The target is an Hpt domain-containing protein from a Vulcanimicrobiota bacterium.

Target sequence: MQSFDREKALKTFGSADVLREAGAVYLAEAEGMFGQLRQAAETRDFEALREKAHWIKGGMVYLHATPAAETARAIEQAAKDGEESTLDPLVEQLGQQMAALGRALSQEVAR

Starting nanobody, numbered sequentially along the chain: QVQLVESGGGLVQAGGSLRLSCAASGRTFEDYVMGWFRQAPGKEREFVAAIGSDGDSTYYADSVKGRFTISRDNAKNTVYLQMNSLKPEDTAVYYCAALDVDGTLRNLRNLEVYWGQGTQVTVSS

Backbone model:
């Protein structure tokens, strides 16, 4: 399963050099970004949860990381709707998808 | 716009240590992801390490993990690379990078990268 579409990402960023730089940003920021989302979910702070999910979704869209982007969108919608029953599985799924994206981007950065 | 000046490079024996510094001037240093890249003769520039704006989130290339430590001092607008257990394969020009992620989402669409001029590190066997 591909964590991101590299061909589309190359077109979006314009070159492999810029994609590597975007990868470095993701790798430096991703754990912190996810940690903030996880904390908002644990405390059921739906306003913060919606905001953090929206931010993560935006980054995933630019990287063409569709699985993580779709999961972040689902979390954003659940927070907007106040739906608690789906949150914990979705947050766990996003964490797994962001970790897989990190492994793929570490290969990109190393190229 | 930001200007970056690296220092601390030099000649060192294998197994030795060096500490690189990168002083930044210009806009708000604390908003950037800071990184180190290196380029050996005849090779493409490769990633070495990055540190997030919070100063706690770090990432390292596998080839340097456990030997190199990136850190930052936002009060001095400076990022550091502590290089221990140096190997001849670490010989390269080391470049500091400031990666400006515009917007509230760390918006990668508008990513701008500012580079220093580089500092030479030479590790003799």
């Amino acid at each position: 399963m591909q964590s991101f579409d590299r061909e589309k990402a190359l077109k979006t960023f314009g070159s492999a050099d810029v994609l590597r730089e975007a990868g470095a940003v993701y790798l430096a920021e991703a754990e912190g970004m996810f940690g903030q989302l996880r904390q908002a979910a644990e405390t059921r702070d739906f306003e913060a949860l919606r905001e953090k999910a929206h931010w993560i979704k935006g980054g995933m869209v630019y990287l063409h990381a569709t699985p993580a982007a779709e999961t972040a969108r689902a979390i954003e919608q659940a927070a907007k709707d106040g739906e608690e029953s789906t949150l914990d599985p979705l947050v766990e799924q996003l964490g797994q998808q962001m970790a897989a994206l990190g492994r793929a981007l570490s290969q990109e950065v190393a190229r | 716009q930001v200007q970056l000046v690296e220092s601390g490079g030099g000649l060192v024996q294998a197994g030795g240590s060096l500490r690189l510094s990168c002083a930044a001037s210009g806009r708000t240093f604390e908003d950037y992801v800071m990184g180190w890249f290196r380029q050996a003769p005849g090779k493409e520039r490769e990633f070495v390490a990055a540190i997030g704006s919070d100063g706690d989130s770090t990432y390292y290339a596998d080839s340097v993990k456990g030997r190199f430590t990136i850190s930052r001092d936002n009060a001095k607008n400076t990022v550091y690379l502590q290089m221990n257990s140096l190997k001849p394969e670490d010989t390269a020009v080391y470049y500091c990078a400031a990666l400006d992620v515009d917007g509230t989402l760390r918006n990668l669409r508008n990513l701008e990268v500012y580079w220093g001029q580089g500092t030479q590190v030479t590790v003799s066997s």

All structures and binding effects described here are predictions rather than measurements, and they may be mistaken.

The first trial makes the swap Val33Ile in the binder's CDR1, where valine rests against target Val25 and Glu29. The modelled interaction gets much weaker, so the starting design remains the reference, the best design so far. No reliable pose emerges, possibly because the site lacks room for an extra carbon.

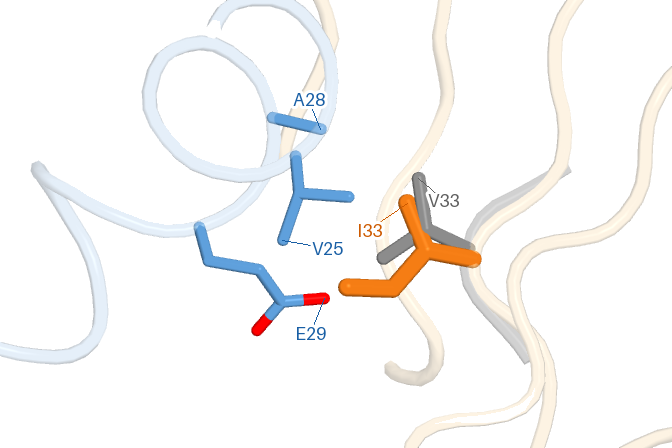
Val33Ile overlaid on the reference pose near target Val25, Ala28 and Glu29, with the old side chain gray, the new one orange and target residues blue. These views use one predicted model apiece and draw its polar contacts as dashes; some don't hold up in repeat predictions, and the text doesn't count them.

Arg109Thr replaces a CDR3 arginine lying against target Tyr62. The result is a much weaker modelled interaction. The binder cannot be placed with confidence, and threonine may be too short to cover the aromatic ring.

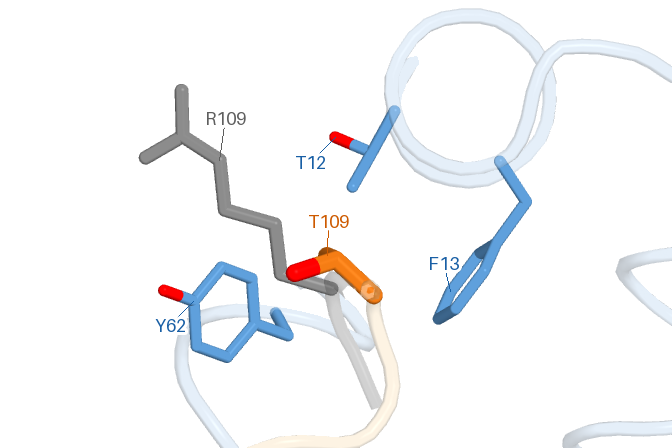
Arg109Thr beside target Thr12, Phe13 and Tyr62.

In CDR2, Ser57Asn changes a serine that grazes target Ala28 and Gly32. The modelled interaction strengthens, and this variant becomes the reference. Asparagine also brushes target Glu31, but such light contacts do not clearly explain the gain.

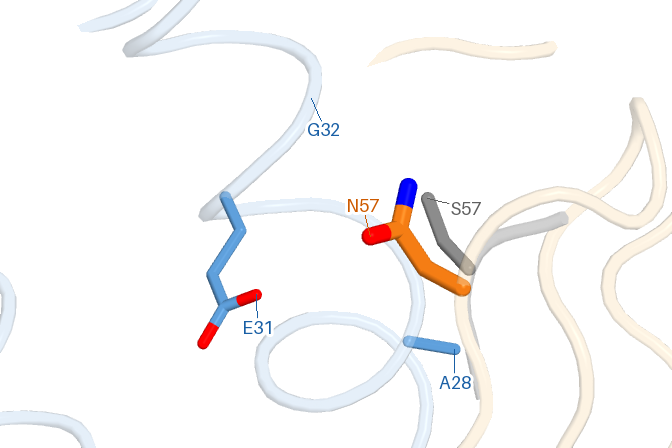
Ser57Asn with target Ala28, Glu31 and Gly32.

Tyr59Ile/Val101Leu alters a CDR2 tyrosine touching target Leu27 and Ser106, and a CDR3 valine touching target Val25. Together the swaps weaken the modelled interaction greatly. There is no dependable pose, and their effects cannot be separated.

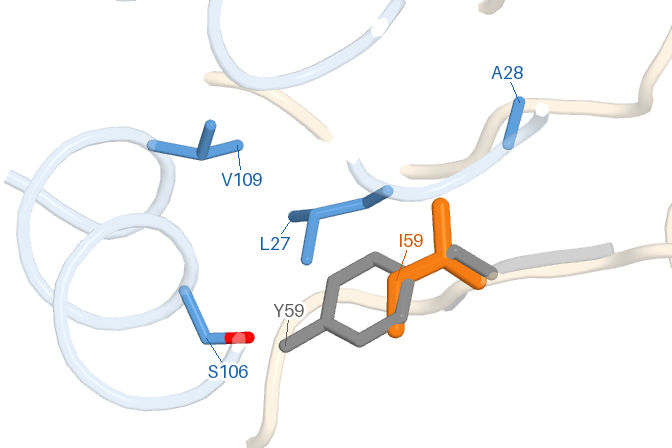
Tyr59Ile near target Leu27, Ala28, Ser106 and Val109.

Leu105Asn replaces a CDR3 leucine seated against target Tyr26, Ala30 and Met33. The modelled interaction becomes far weaker. The pose is uncertain, but a polar amide probably suits this largely nonpolar patch poorly.

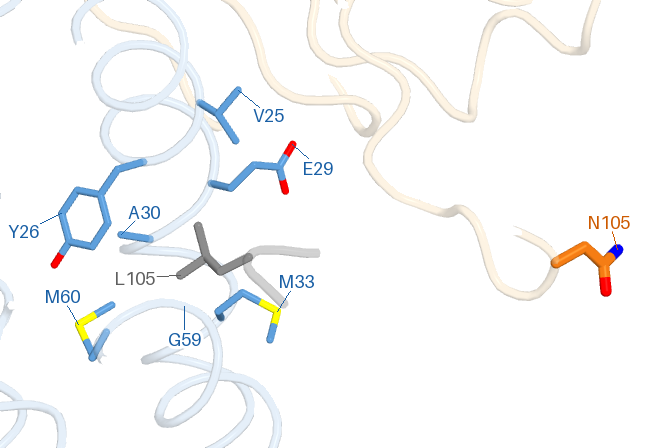
Leu105Asn overlaid on the reference pose, with target residues including Tyr26, Ala30 and Met33.

Further along CDR3, Leu108Asn changes a leucine contacting target Phe13, Ala22, Val25, Tyr62 and Leu63. Here the modelled interaction weakens sharply. No clear binding arrangement remains, plausibly because asparagine is costly to bury among hydrophobic side chains.

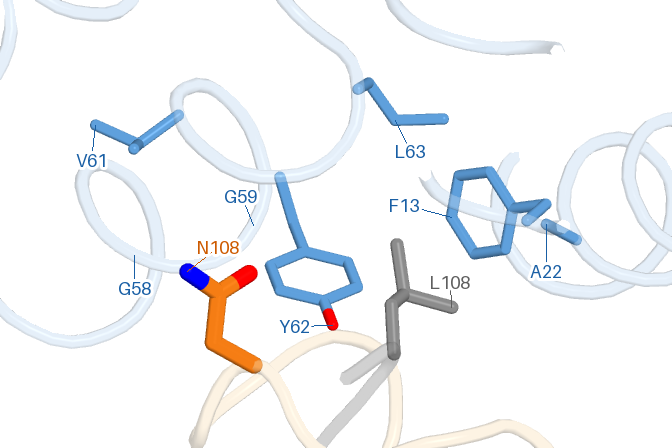
Leu108Asn overlaid on the reference pose, with target residues including Phe13, Ala22, Tyr62 and Leu63.

Leu105Phe/Leu111Phe exchanges two CDR3 leucines, the first touching target Tyr26, Ala30 and Met33, the second target Glu21 and Ala22. The modelled interaction gets much stronger, and both swaps enter the reference. Phe105 keeps the leucine's partners, adds target Glu29 and Met60, and forms a backbone-to-backbone hydrogen bond with target Gly59. Phe111 extends its reach to target Phe13, Val18 and Val25. Elsewhere, target Glu21 trades contact with binder Leu99 for framework Phe37, while binder Leu108 leaves target Ala22 and Val25. The broader rings probably cover the nonpolar helix surfaces more fully, though this trial cannot apportion the credit.

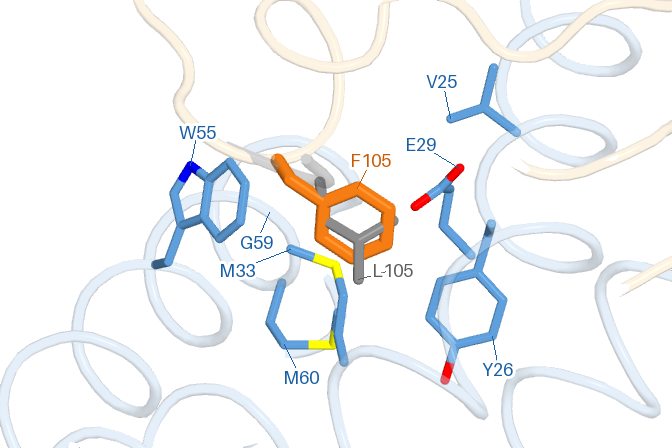
Leu105Phe among target residues including Tyr26, Glu29, Met33, Gly59 and Met60.

Val33Ile is tried on this updated reference, where the valine still meets target Val25 and Glu29. A much weaker modelled interaction follows. The pose is again unresolved, and the same result in two backgrounds supports the idea of a tight fit.

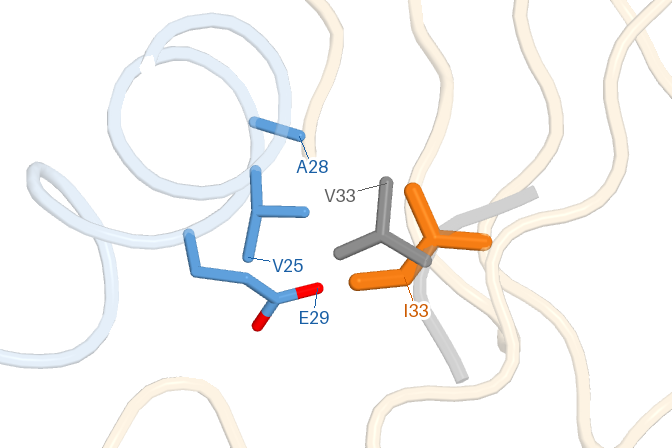
Val33Ile beside target Val25, Ala28 and Glu29.

Tyr59Arg replaces the binder tyrosine resting on target Leu27. This greatly weakens the modelled interaction. No trustworthy pose results, perhaps because a charged group is a poor partner for leucine.

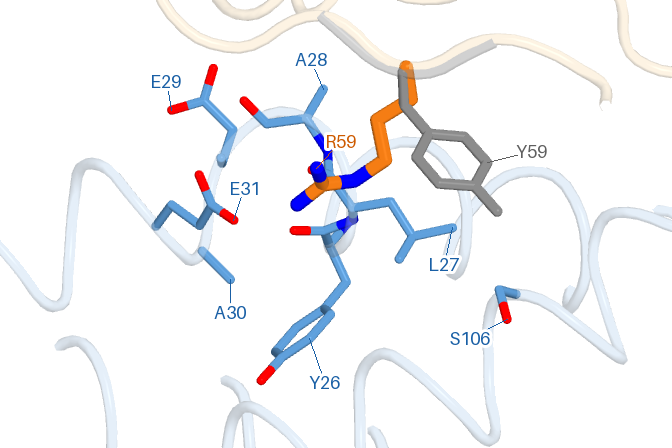
Tyr59Arg overlaid on the reference pose, with target residues including Leu27, Ala28 and Ser106.

Val33Asn/Gly103Ile changes the binder valine next to target Val25 and Glu29, along with a CDR3 glycine that has no consistent target contact. The modelled interaction is far weaker. Without a settled pose the cause stays open: asparagine may sacrifice nonpolar packing, or isoleucine may restrict the loop.

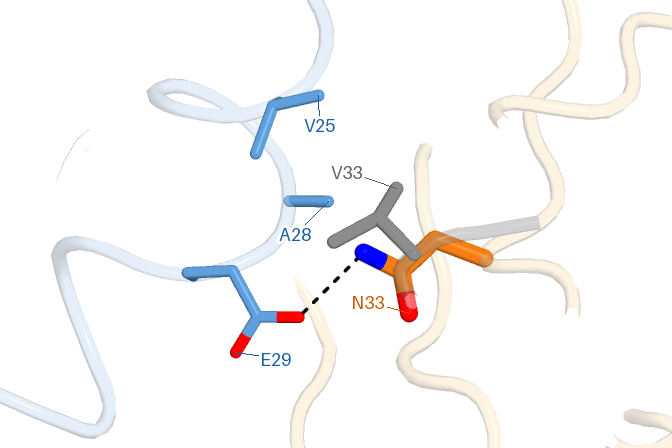
Val33Asn with target Val25, Ala28 and Glu29.

Within CDR3, Leu99Lys/Arg106Phe replaces a leucine touching target Val25 and an arginine lying on target Trp55. The modelled interaction is essentially unchanged, and neither swap is kept. Lys99 still meets Val25, presumably through its hydrocarbon stem, while Phe106 sits against target Val25, Tyr26, Met33, Gly59 and Leu63. Binder Tyr59 regains target Ser106, but binder Phe37 and Phe105 lose target Glu21 and Tyr26, respectively. These gains and losses may cancel.

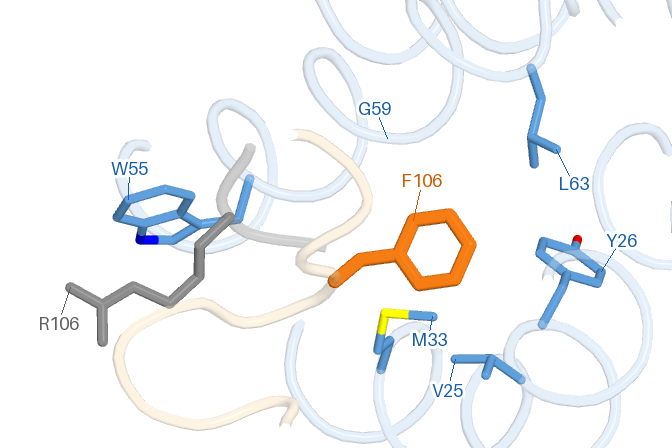
Arg106Phe, with the old binder overlaid on the new pose, near target residues including Tyr26, Met33 and Trp55.

Thr104Leu changes a CDR3 threonine in contact with target Val25. The modelled interaction gets stronger, making this variant the reference. Leu104 retains Val25 and reaches target Phe13 and Tyr62. Binder Phe111 also picks up Tyr62, while binder Phe105 releases target Glu29. A larger, wholly nonpolar side chain likely fills the space beside the target's aromatic rings better.

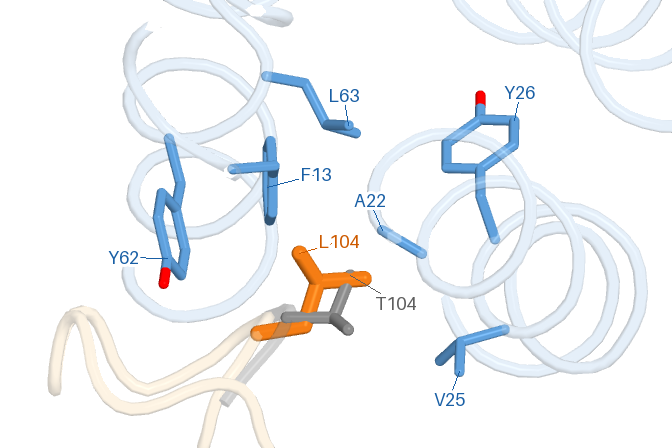
Thr104Leu among target residues including Phe13, Val25 and Tyr62.

Tyr59Val shortens the binder side chain that meets target Leu27. The modelled interaction holds about steady, so tyrosine stays. Valine touches both Leu27 and neighboring Ala28, suggesting that the ring is dispensable here.

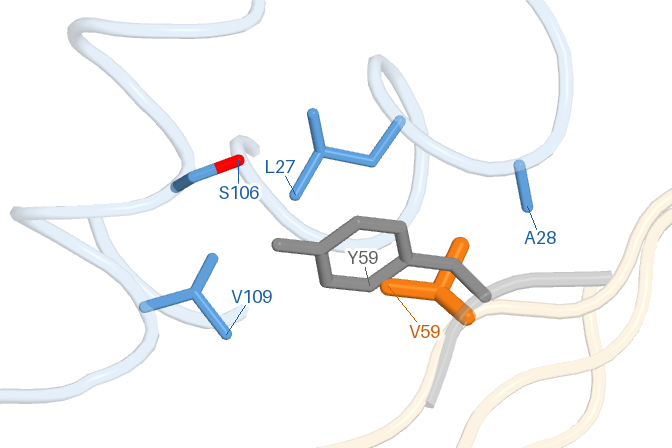
Tyr59Val near target Leu27, Ala28, Ser106 and Val109.

Phe111Leu restores the binder's original residue where phenylalanine contacts target Phe13, Val18, Glu21, Ala22, Val25 and Tyr62. The modelled interaction weakens, and the reference keeps Phe111. Leucine holds only Phe13, Glu21 and Ala22 of that set. Binder Leu104 shifts from target Tyr62 to Tyr26, binder Asn107 meets Tyr62, and binder Leu99 replaces Phe37 against target Glu21. This isolated reversal indicates that the ring contributes, probably by spanning more of the patch.

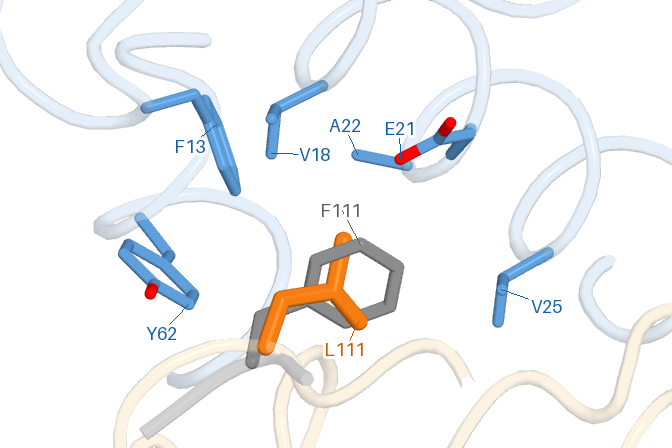
Phe111Leu with target Phe13, Val18, Glu21, Ala22, Val25 and Tyr62.

Tyr59Leu puts another aliphatic residue in place of the binder tyrosine on target Leu27. Little changes in the strength of the modelled interaction, and the reference stands. Leucine contacts target Leu27 and Ala28, and binder Asn57 settles against Ala28, hydrogen-bonding to its backbone. Framework Phe47 loses target Ala24, which may offset these additions.

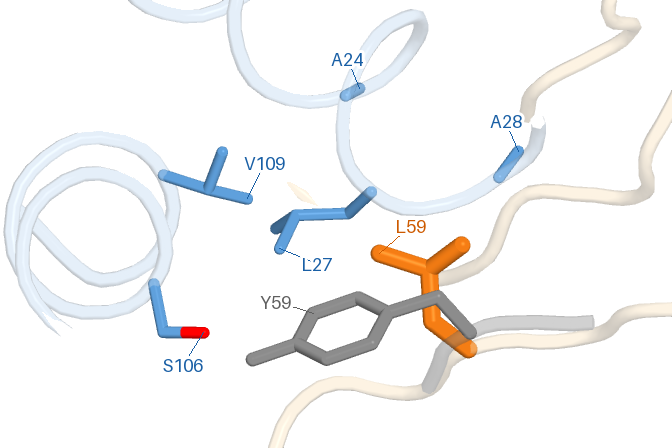
Tyr59Leu beside target Ala24, Leu27, Ala28, Ser106 and Val109.

Gly52Met adds a side chain where CDR2 only skims target Ala28 and Glu29. The modelled interaction turns much weaker. No convincing pose is found, and methionine may simply be too bulky for the gap.

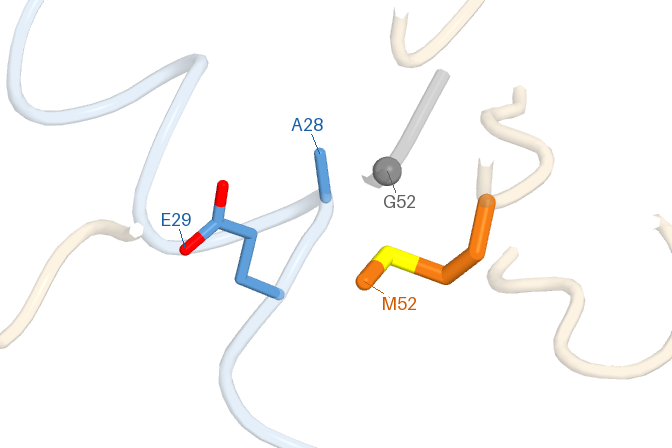
Gly52Met next to target Ala28 and Glu29.

Tyr59Pro places proline at the binder position that contacts target Leu27. The modelled interaction stays about level, and the swap is not carried forward. Proline meets target Leu27 and Ala28, as valine and leucine do, so modest nonpolar contact seems sufficient. Binder Asn57 also comes to rest on Ala28.

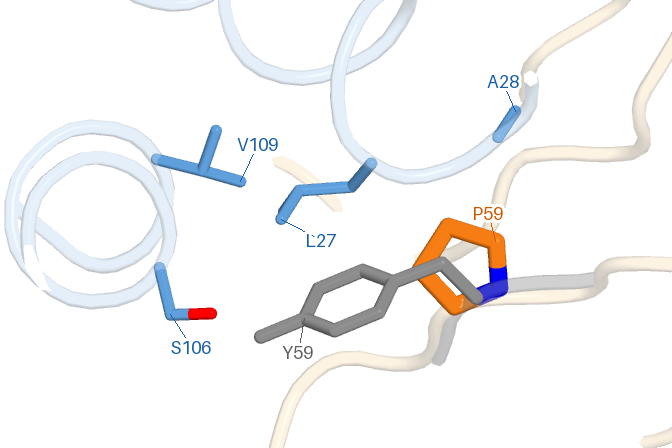
Tyr59Pro with target Leu27, Ala28, Ser106 and Val109.

Gly103Pro/Phe111Thr changes a binder glycine grazing target Tyr62 and the phenylalanine spanning target Phe13, Val18, Glu21, Ala22, Val25 and Tyr62. The pair makes the modelled interaction far weaker. The binder's placement becomes unreliable. Loss of the ring is a plausible cause, given Phe111Leu, but proline could also distort the loop.

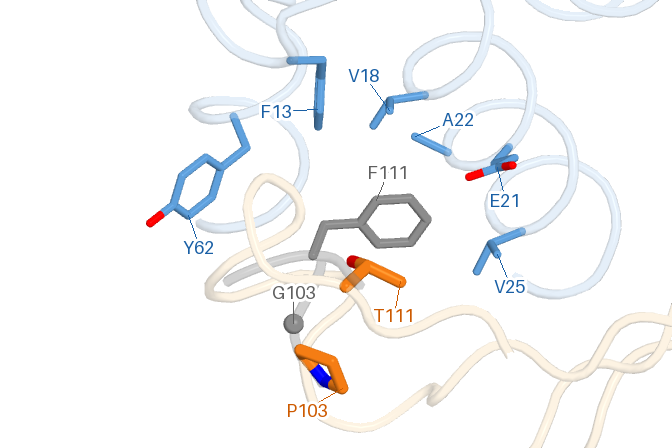
Gly103Pro/Phe111Thr near target Phe13, Val18, Glu21, Ala22, Val25 and Tyr62.

The best design overall carries Ser57Asn/Thr104Leu/Leu105Phe/Leu111Phe. Its modelled interaction is much stronger than the starting design's, and its interface is predicted with confidence.

Final sequence: QVQLVESGGGLVQAGGSLRLSCAASGRTFEDYVMGWFRQAPGKEREFVAAIGSDGDNTYYADSVKGRFTISRDNAKNTVYLQMNSLKPEDTAVYYCAALDVDGLFRNLRNFEVYWGQGTQVTVSS

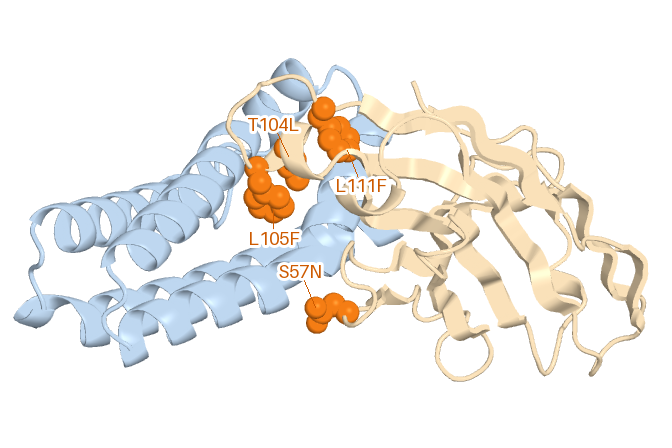
The final complex, with the target pale blue, the binder pale orange and the side chains changed from the start as orange spheres.

Against this target, the predictions favor large hydrophobic CDR3 side chains laid across the helices. Binder Leu104 and Phe111 share target Phe13, Val25 and Tyr62, and each has support from a single swap. Binder Phe105 covers target Tyr26, Met33 and Gly59, although its own benefit is not isolated. They also favor keeping binder Arg109 on target Tyr62, with compact Val33 and Gly52 near target Ala28 and Glu29, and asparagine over serine at binder position 57.

Binder position 59 accepts tyrosine, valine, leucine or proline against target Leu27, while isoleucine fares poorly in its only test, alongside Val101Leu. The predictions argue against arginine there, added bulk at binder positions 33 and 52, a smaller side chain at 111, threonine at 109, and polar asparagine in place of the hydrophobic residues at 105 and 108.